# Fitting a minibinder to a bacterial isomerase

The surface this binder covers is made of two helical stretches and the loops beside them, with nonpolar side chains lying among polar and charged ones. It belongs to 5-carboxymethyl-2-hydroxymuconate isomerase from an Oceanospirillaceae bacterium. The binder is an 80-residue miniprotein that meets it with two helices.

Target sequence: MPHCVIEISNQLSNSVTPEKLLRSVFEVHVKSGLFEPDHIKVRCTGYDHQVCGTGSDRFIHATSHIMAGRTPEQKKGLSNMIVQCLIDLGITSAAMSAQVVDLDPSYVTFSD

Starting binder: GLSEAQKARLMATRIEPFLSFQAMYLSQQRMIAELEAAGKTDPEAAERYAREKRLGAQYKKSLEEAKEELEERLEAFRAQ

Folding the sequences together gives this model.
């Protein structure tokens, strides 16, 4: 943990490369001071087809799955840091959002 | 001068998120203080205190950088 999953409209590939997106979101998690850097995992998946109520067919949504025990302010702050990261990457004319979700107690991992 | 649209964008993308960053910092400082107190009698809490304080120093630096960047953006707008 954390596991950050980014869902993105494939049409945005002209605006940001996956490598730059993933590295930037990874660095946001480091800068948050919530996690050991070696524990952070970020990945993305693209969508060819979507409908968005804003009239734009473009979106990017990040979900960060973290260990329980962080305060609402810490989780909201991380979500805001992620969205600001997306804005700073130059992503425009897209619905941008992020959320932070506690991992269920059933979560198991091996790391030191 | 900024247009109303420009002011709204600045508020939503820079100012409001920065207030959230400050709230996050204060919440973190409260948690660190609680761990310090518990660590006087609980070795596990003392270990968590050391980890959270080390990681928290990274966030404090990040917050200071974000504040500096916001101030620079505001100054650039006043100069227009």
């Amino acid at each position: 943990m954390p596991h950050c999953v980014i869902e993105i409209s494939n049409q945005l590939s002209n605006s940001v490369t996956p490598e730059k997106l993933l590295r930037s979101v990874f660095e946001v998690h480091v800068k948050s001071g919530l996690f050991e850097p070696d524990h952070i995992k970020v990945r993305c998946t693209g969508y060819d087809h979507q409908v968005c109520g804003t009239g734009s067919d473009r979106f990017i949504h990040a979900t960060s799955h973290i260990m329980a025990g962080r305060t609402p302010e810490q989780k909201k702050g991380l979500s805001n840091m992620i969205v600001q990261c997306l804005i700073d990457l130059g992503i425009t004319s897209a619905a941008m959002s992020a959320q932070v979700v506690d991992l269920d107690p059933s979560y198991v991992t091996f790391s030191d | 001068g900024l247009s109303e649209a420009q002011k709204a964008r600045l508020m939503a993308t820079r100012i409001e998120p920065f207030l959230s960053f400050q709230a996050m910092y204060l919440s973190q400082q409260r948690m660190i203080a609680e761990l310090e107190a518990a660590g006087k009698t609980d070795p596990e809490a003392a270990e968590r205190y050391a980890r959270e304080k080390r990681l928290g120093a990274q966030y404090k630096k990040s917050l200071e950088e974000a504040k500096e960047e916001l101030e620079e953006r505001l100054e650039a707008f006043r100069a227009q």

Nothing here is measured: every structure and every effect on binding is a computed prediction. Each round makes one or more swaps in the reference, the best design so far, and is judged against it.

## Both binder helices and the rim of the site

If we swap in T13I, R14H and S27L, does the binder hold the target any differently? Yes, its predicted hold is far weaker, with no reliable bound structure. In the reference, all three sit on helix 1. T13 makes a backbone hydrogen bond to the target's Q84 and rests on its I87, R14 forms a salt bridge with its D88, and S27 hydrogen-bonds to its T71. Histidine is mostly uncharged and leucine has no hydroxyl, so lost polar pairing may be responsible.

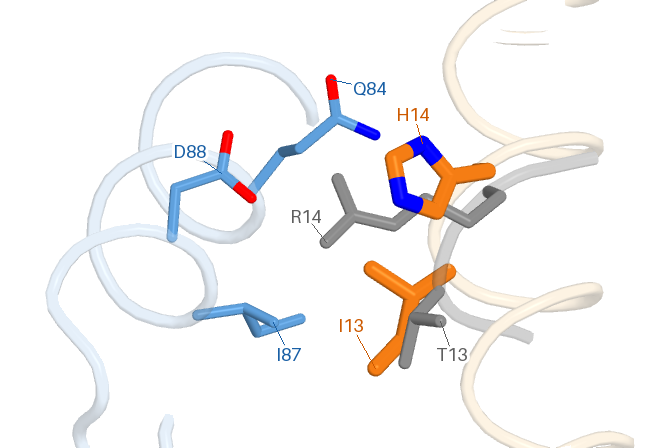
T13I and R14H laid onto the reference pose near Q84, I87 and D88, with old side chains gray, new ones orange and target residues blue. Here and below, any dashes link polar atoms that lie close in one sampled model; only those that persist from model to model count as bonds in the text.

Do Q28A, R54K and L55M damage binding? They do, heavily, in the prediction, and the variant cannot be placed with confidence. Q28 only grazes the target, but on helix 2, R54 pairs with the target's E36 and L55 lies against its G33 and F35. Lysine keeps the charge and methionine stays nonpolar, so shape may matter along this loop.

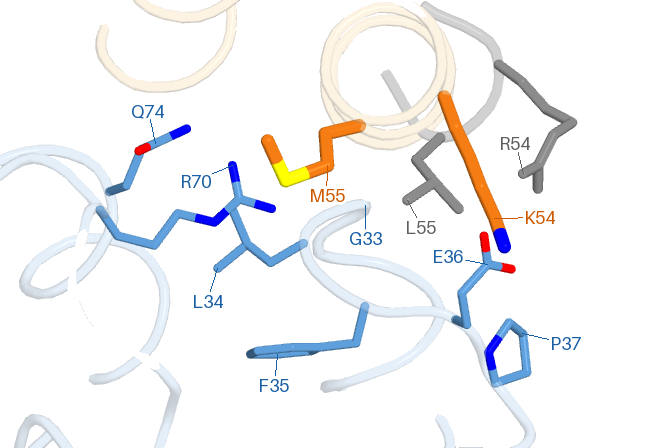
L55M and R54K overlaid on the reference pose beside the target's G33, F35 and E36.

How is binding affected by P17L, L55V and Q58K? Very negatively, as modelled, with no dependable pose. P17 sits loosely by the target's N80 and Q84, while Q58 leans on its K31. A lysine there could repel K31, and valine may be too short for the loop, though neither is tested alone.

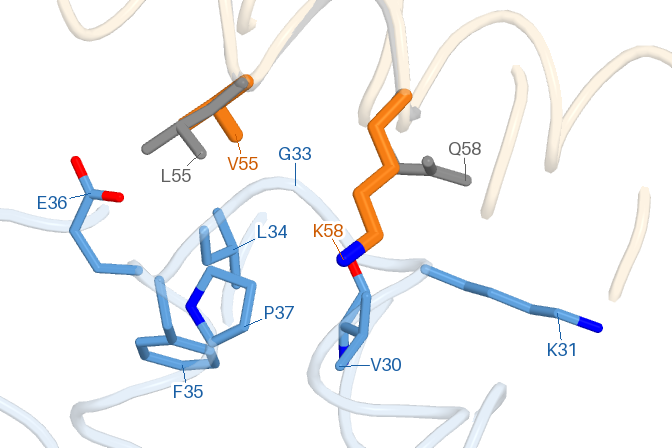
L55V and Q58K overlaid on the reference pose near the target's K31, G33 and F35.

Would swapping in R14Y, S20F and S62N be an upgrade? No, a large predicted downgrade that leaves the pose uncertain. Tyrosine cannot replace the charge facing the target's D88. Both serines make hydrogen bonds, S20 to the target's N80 and S62 to its K31 backbone, and larger residues may crowd those spots.

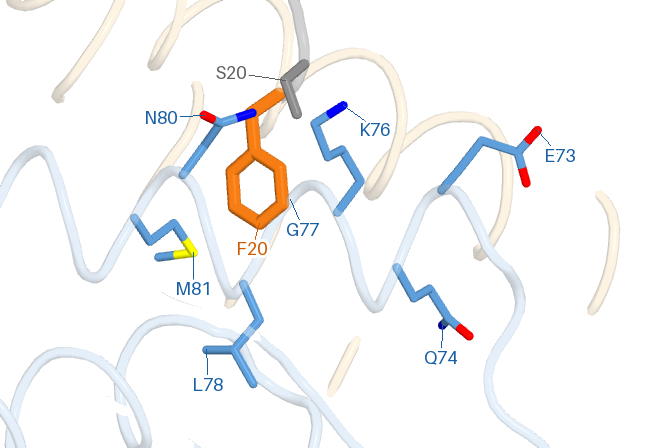
S20F overlaid on the reference pose near the target's K76, G77 and N80.

With P17H, M24N and L55T, does the binder's grip change? Yes, it is predicted to slip badly, and no convincing complex emerges. M24 normally nestles among the target's S32, L34, Q74, G77 and M81. Short, polar asparagine seems ill suited to that pocket, although the accompanying swaps could also contribute.

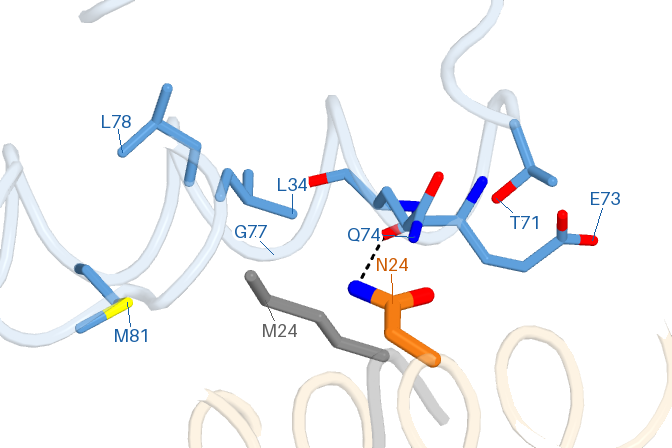
M24N among the target's L34, Q74, G77 and M81.

Is binding harmed by P17Y, A23H and L55I? It is; predicted binding suffers greatly, and the placement is again unreliable. Rings replace small helix 1 residues that hardly reach the target, A23 lying near its E73. Isoleucine branches closer to the backbone than leucine, which may spoil the fit against the target's F35.

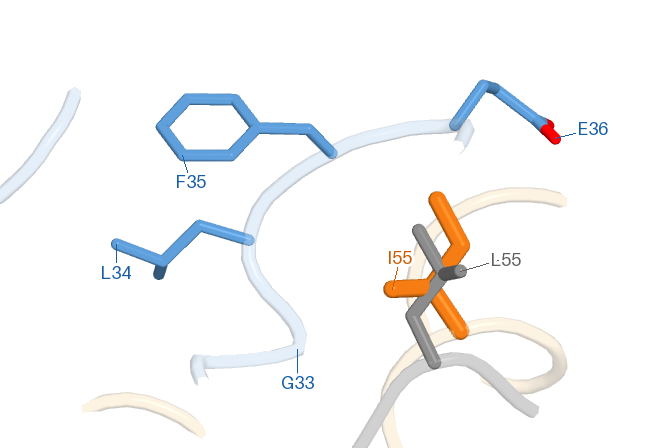
L55I beside the target's G33, L34, F35 and E36.

## Helix 1 and the target's stretch from R70 to D88

What does T13F alone do to binding? It sharply lowers the computed result. Threonine's contacts with the target's Q84 and I87 disappear, and the ring finds no lasting partner. Binder Q28 gains contact with target Q74, but R14 loses its salt bridge to D88 and F21 leaves Q84, suggesting that the helix shifts.

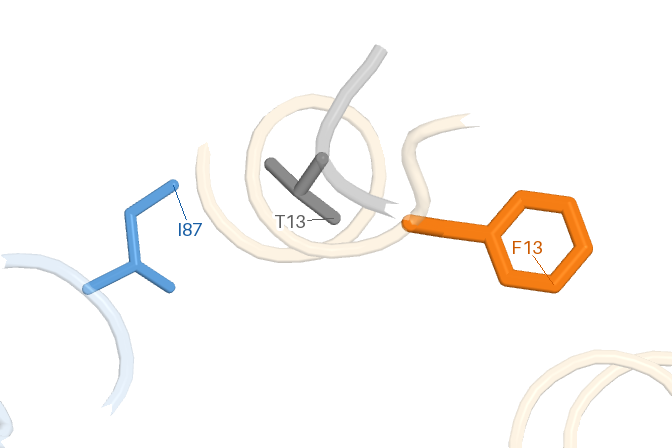
T13F near the target's I87.

Suppose we swap in M31E: is that an improvement? No, predicted binding falls steeply, with no trustworthy pose. The binder's M31 only brushes the target's R70 and Q74. An acid would seem to suit that arginine, so the contacts leave this result unexplained.

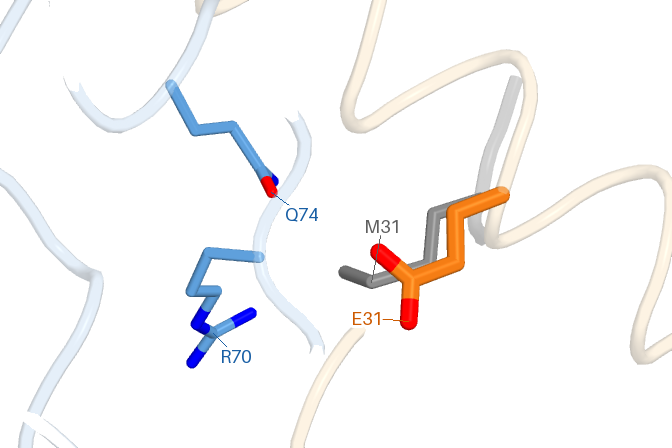
M31E near the target's R70 and Q74.

If we combine T13F, P17T and Y59L, does the hold change? Yes, the binder is predicted to hold on better, and this becomes the reference. F13 now lies across the target's V83, Q84 and I87, and T17 settles against N80 and Q84. L59 keeps tyrosine's contact with target S32 but gives up M81.

Nearby, binder L10 reaches target I87 and R14 rests on Q84, while F21 lets go of N80 and Q84, and L55 of G33. Since T13F alone does poorly, the ring apparently needs one or both companions. Replacing proline may let the helix seat differently.

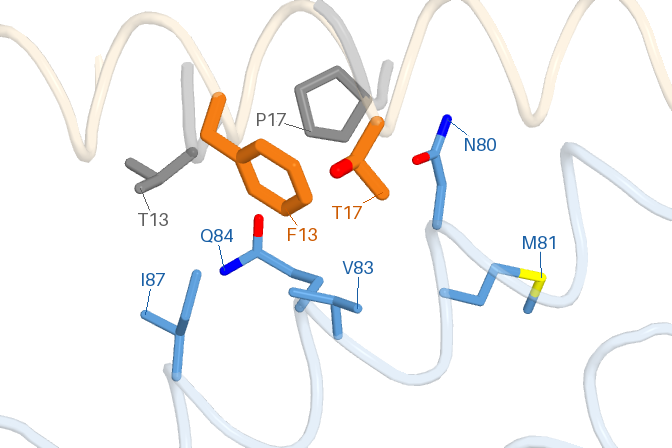
T13F and P17T facing the target's N80, V83, Q84 and I87.

Does E16Q hurt binding? It doesn't; predicted binding is stable, and the reference stays. Glutamate scarcely reaches the target's N80, whereas glutamine hydrogen-bonds to it. Such a bond may do little more than replace one to water.

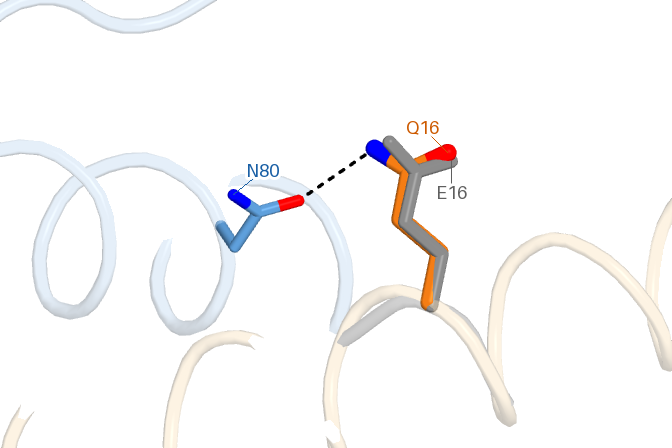
E16Q beside the target's N80.

How does M31E affect binding in this reference? Hardly at all, by prediction, so it is not kept. Where methionine makes glancing contact, glutamate forms a salt bridge with the target's R70 and a hydrogen bond to its Q74. The cost of shedding water may cancel the gain. A swap that derails the starting design is tolerated in this one.

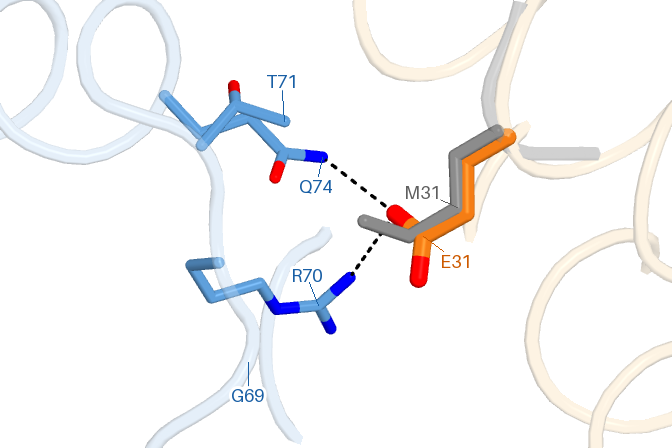
M31E next to the target's R70, T71 and Q74.

Would A23L be a step up? No, the prediction is more of a wash, and alanine stays. Both side chains just skim the target's E73, a charged residue that probably offers leucine little nonpolar surface.

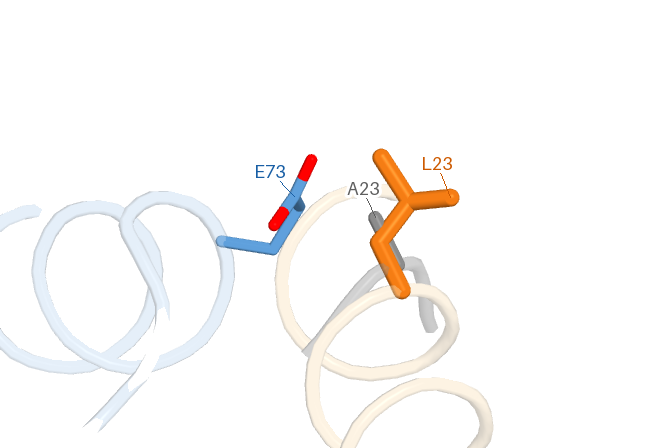
A23L beside the target's E73.

Does the binder hold differently with E4R, E16Q and S20G? Not really; the modelled hold is as before, and none is adopted. Position 4 stays clear of the target, and Q16 again bonds to its N80. Glycine gives up serine's hydrogen bond and packing there, while T17 gains target M81. The serine looks dispensable, at least with Q16 present.

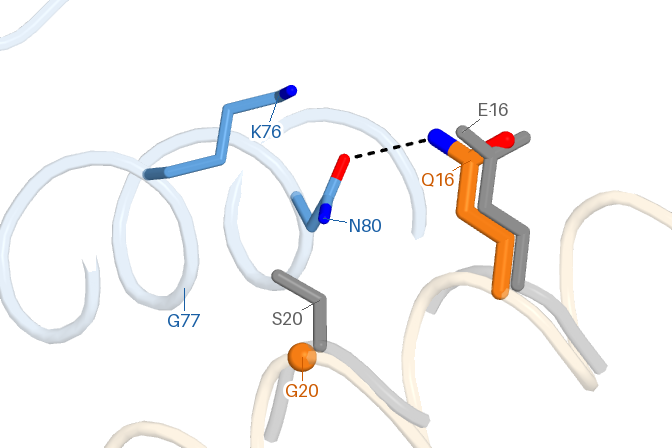
S20G and E16Q near the target's K76, G77 and N80.

## Around the target's M81 and I87

Does F21M damage binding? It doesn't; predicted binding improves greatly, and this becomes the reference. Both residues press against the target's M81, so the contacts do not explain the gain. A slender, flexible methionine may simply fit more comfortably than a rigid ring.

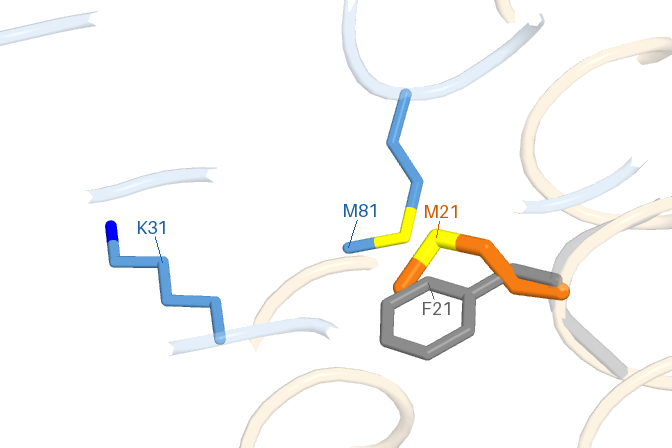
F21M with the target's K31 and M81.

How is binding affected by L10R, E16Q and S27A? It isn't, really, in the model, and the reference is unchanged. Arginine keeps leucine's contact with the target's I87 and adds a hydrogen bond to its I91 backbone, while Q16 bonds to N80. Alanine forfeits serine's bond to target T71, and binder A23 eases off E73. Gains and losses may balance, or each may be small.

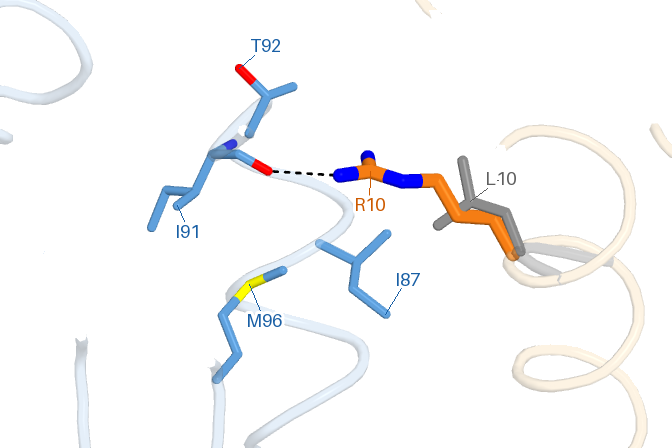
L10R near the target's I87 and I91.

Suppose F13L goes in: is that an upgrade? No, a predicted downgrade, so phenylalanine stays. The ring covers the target's V83, Q84 and I87, whereas leucine only just reaches the latter two. A new hydrogen bond from T17 to Q84 does not compensate. With the helix seated this way, the patch seems to need the broader side chain.

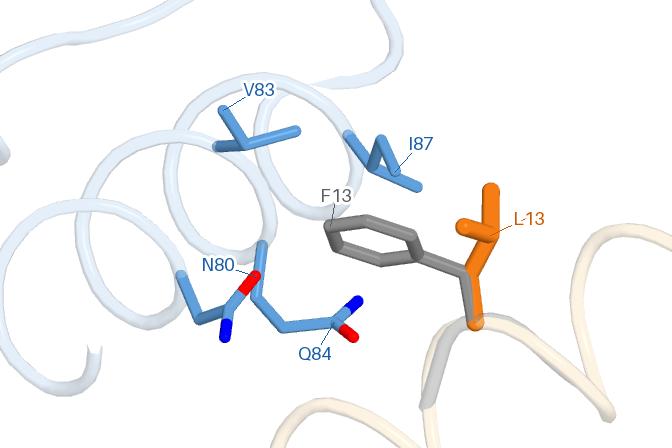
F13L facing the target's V83, Q84 and I87.

If we swap in R9A, M21W and R54A, is the hold any different? Yes, it is predicted to be far weaker. Position 9 has no stable contact either way. Tryptophan still meets the target's M81, but A54 loses the salt bridge to its E36. Either the missing charge or the bulk could be responsible, and bulk would agree with methionine outdoing phenylalanine.

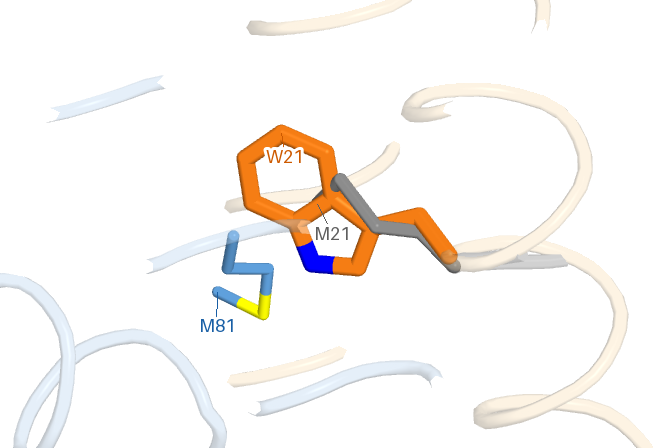
M21W against the target's M81.

Does E16Q alone set binding back, now that M21 is present? It doesn't; computed binding holds steady, and E16 is retained. Glutamine again turns a faint contact with the target's N80 into a hydrogen bond, and T17 bonds to its Q84. Extra hydrogen bonds to these amides seem to be worth little.

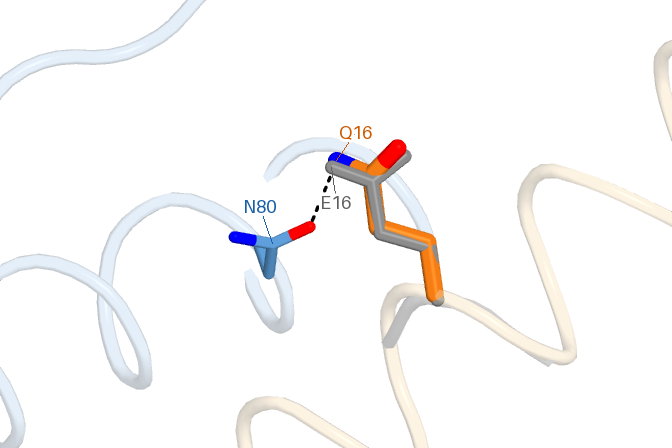
E16Q next to the target's N80.

What happens to binding with M24T? It is predicted to suffer badly. Threonine keeps contact with the target's Q74 and bonds to its E73 backbone, but abandons S32, L34, G77 and M81. Binder T17 picks up M81, and A23 loses E73. As with asparagine earlier, a short polar side chain probably leaves the pocket unfilled.

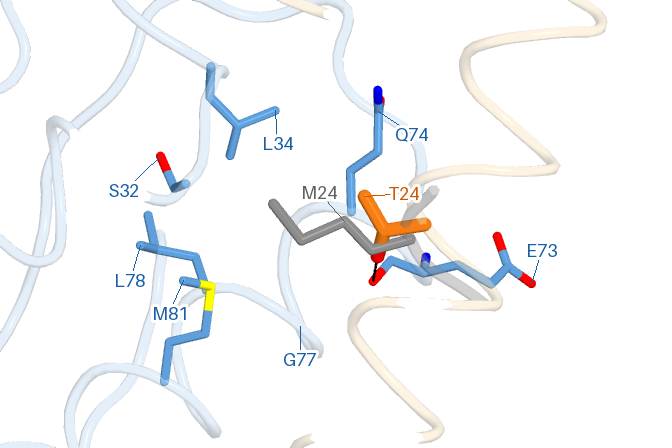
M24T among the target's S32, L34, E73, Q74, G77 and M81.

## What this surface asks of a binder

The best design carries T13F, P17T, F21M and Y59L. It is predicted to bind far better than the start, with a confidently modelled interface.

Final binder: GLSEAQKARLMAFRIETFLSMQAMYLSQQRMIAELEAAGKTDPEAAERYAREKRLGAQLKKSLEEAKEELEERLEAFRAQ

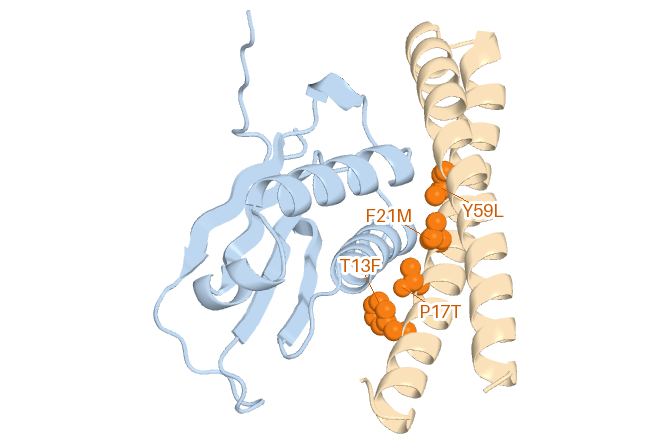
The final complex, with the target pale blue, the binder pale orange and side chains that differ from the start as orange spheres.

The predictions favor a nonpolar stripe along binder helix 1. They prefer a long methionine at 24 in the pocket by the target's L34 and M81, a flexible methionine at 21 against M81, and phenylalanine at 13 over V83 and I87. That ring helps in the company of T17 and L59, whose separate contributions are unknown.

Around this core, the best design keeps salt bridges from binder R14, E52 and R54 to target D88, R70 and E36, respectively, with L55, Q58 and S62 along the target's K31–E36 stretch. None of these is changed alone, so keeping them is a precaution.

The predictions argue against short polar residues at 24, aromatic bulk at 21, and shrinking F13 to leucine once it is seated. Added polar contacts from 10, 16 or 31 bring no clear gain, so they favor getting the nonpolar fit right first.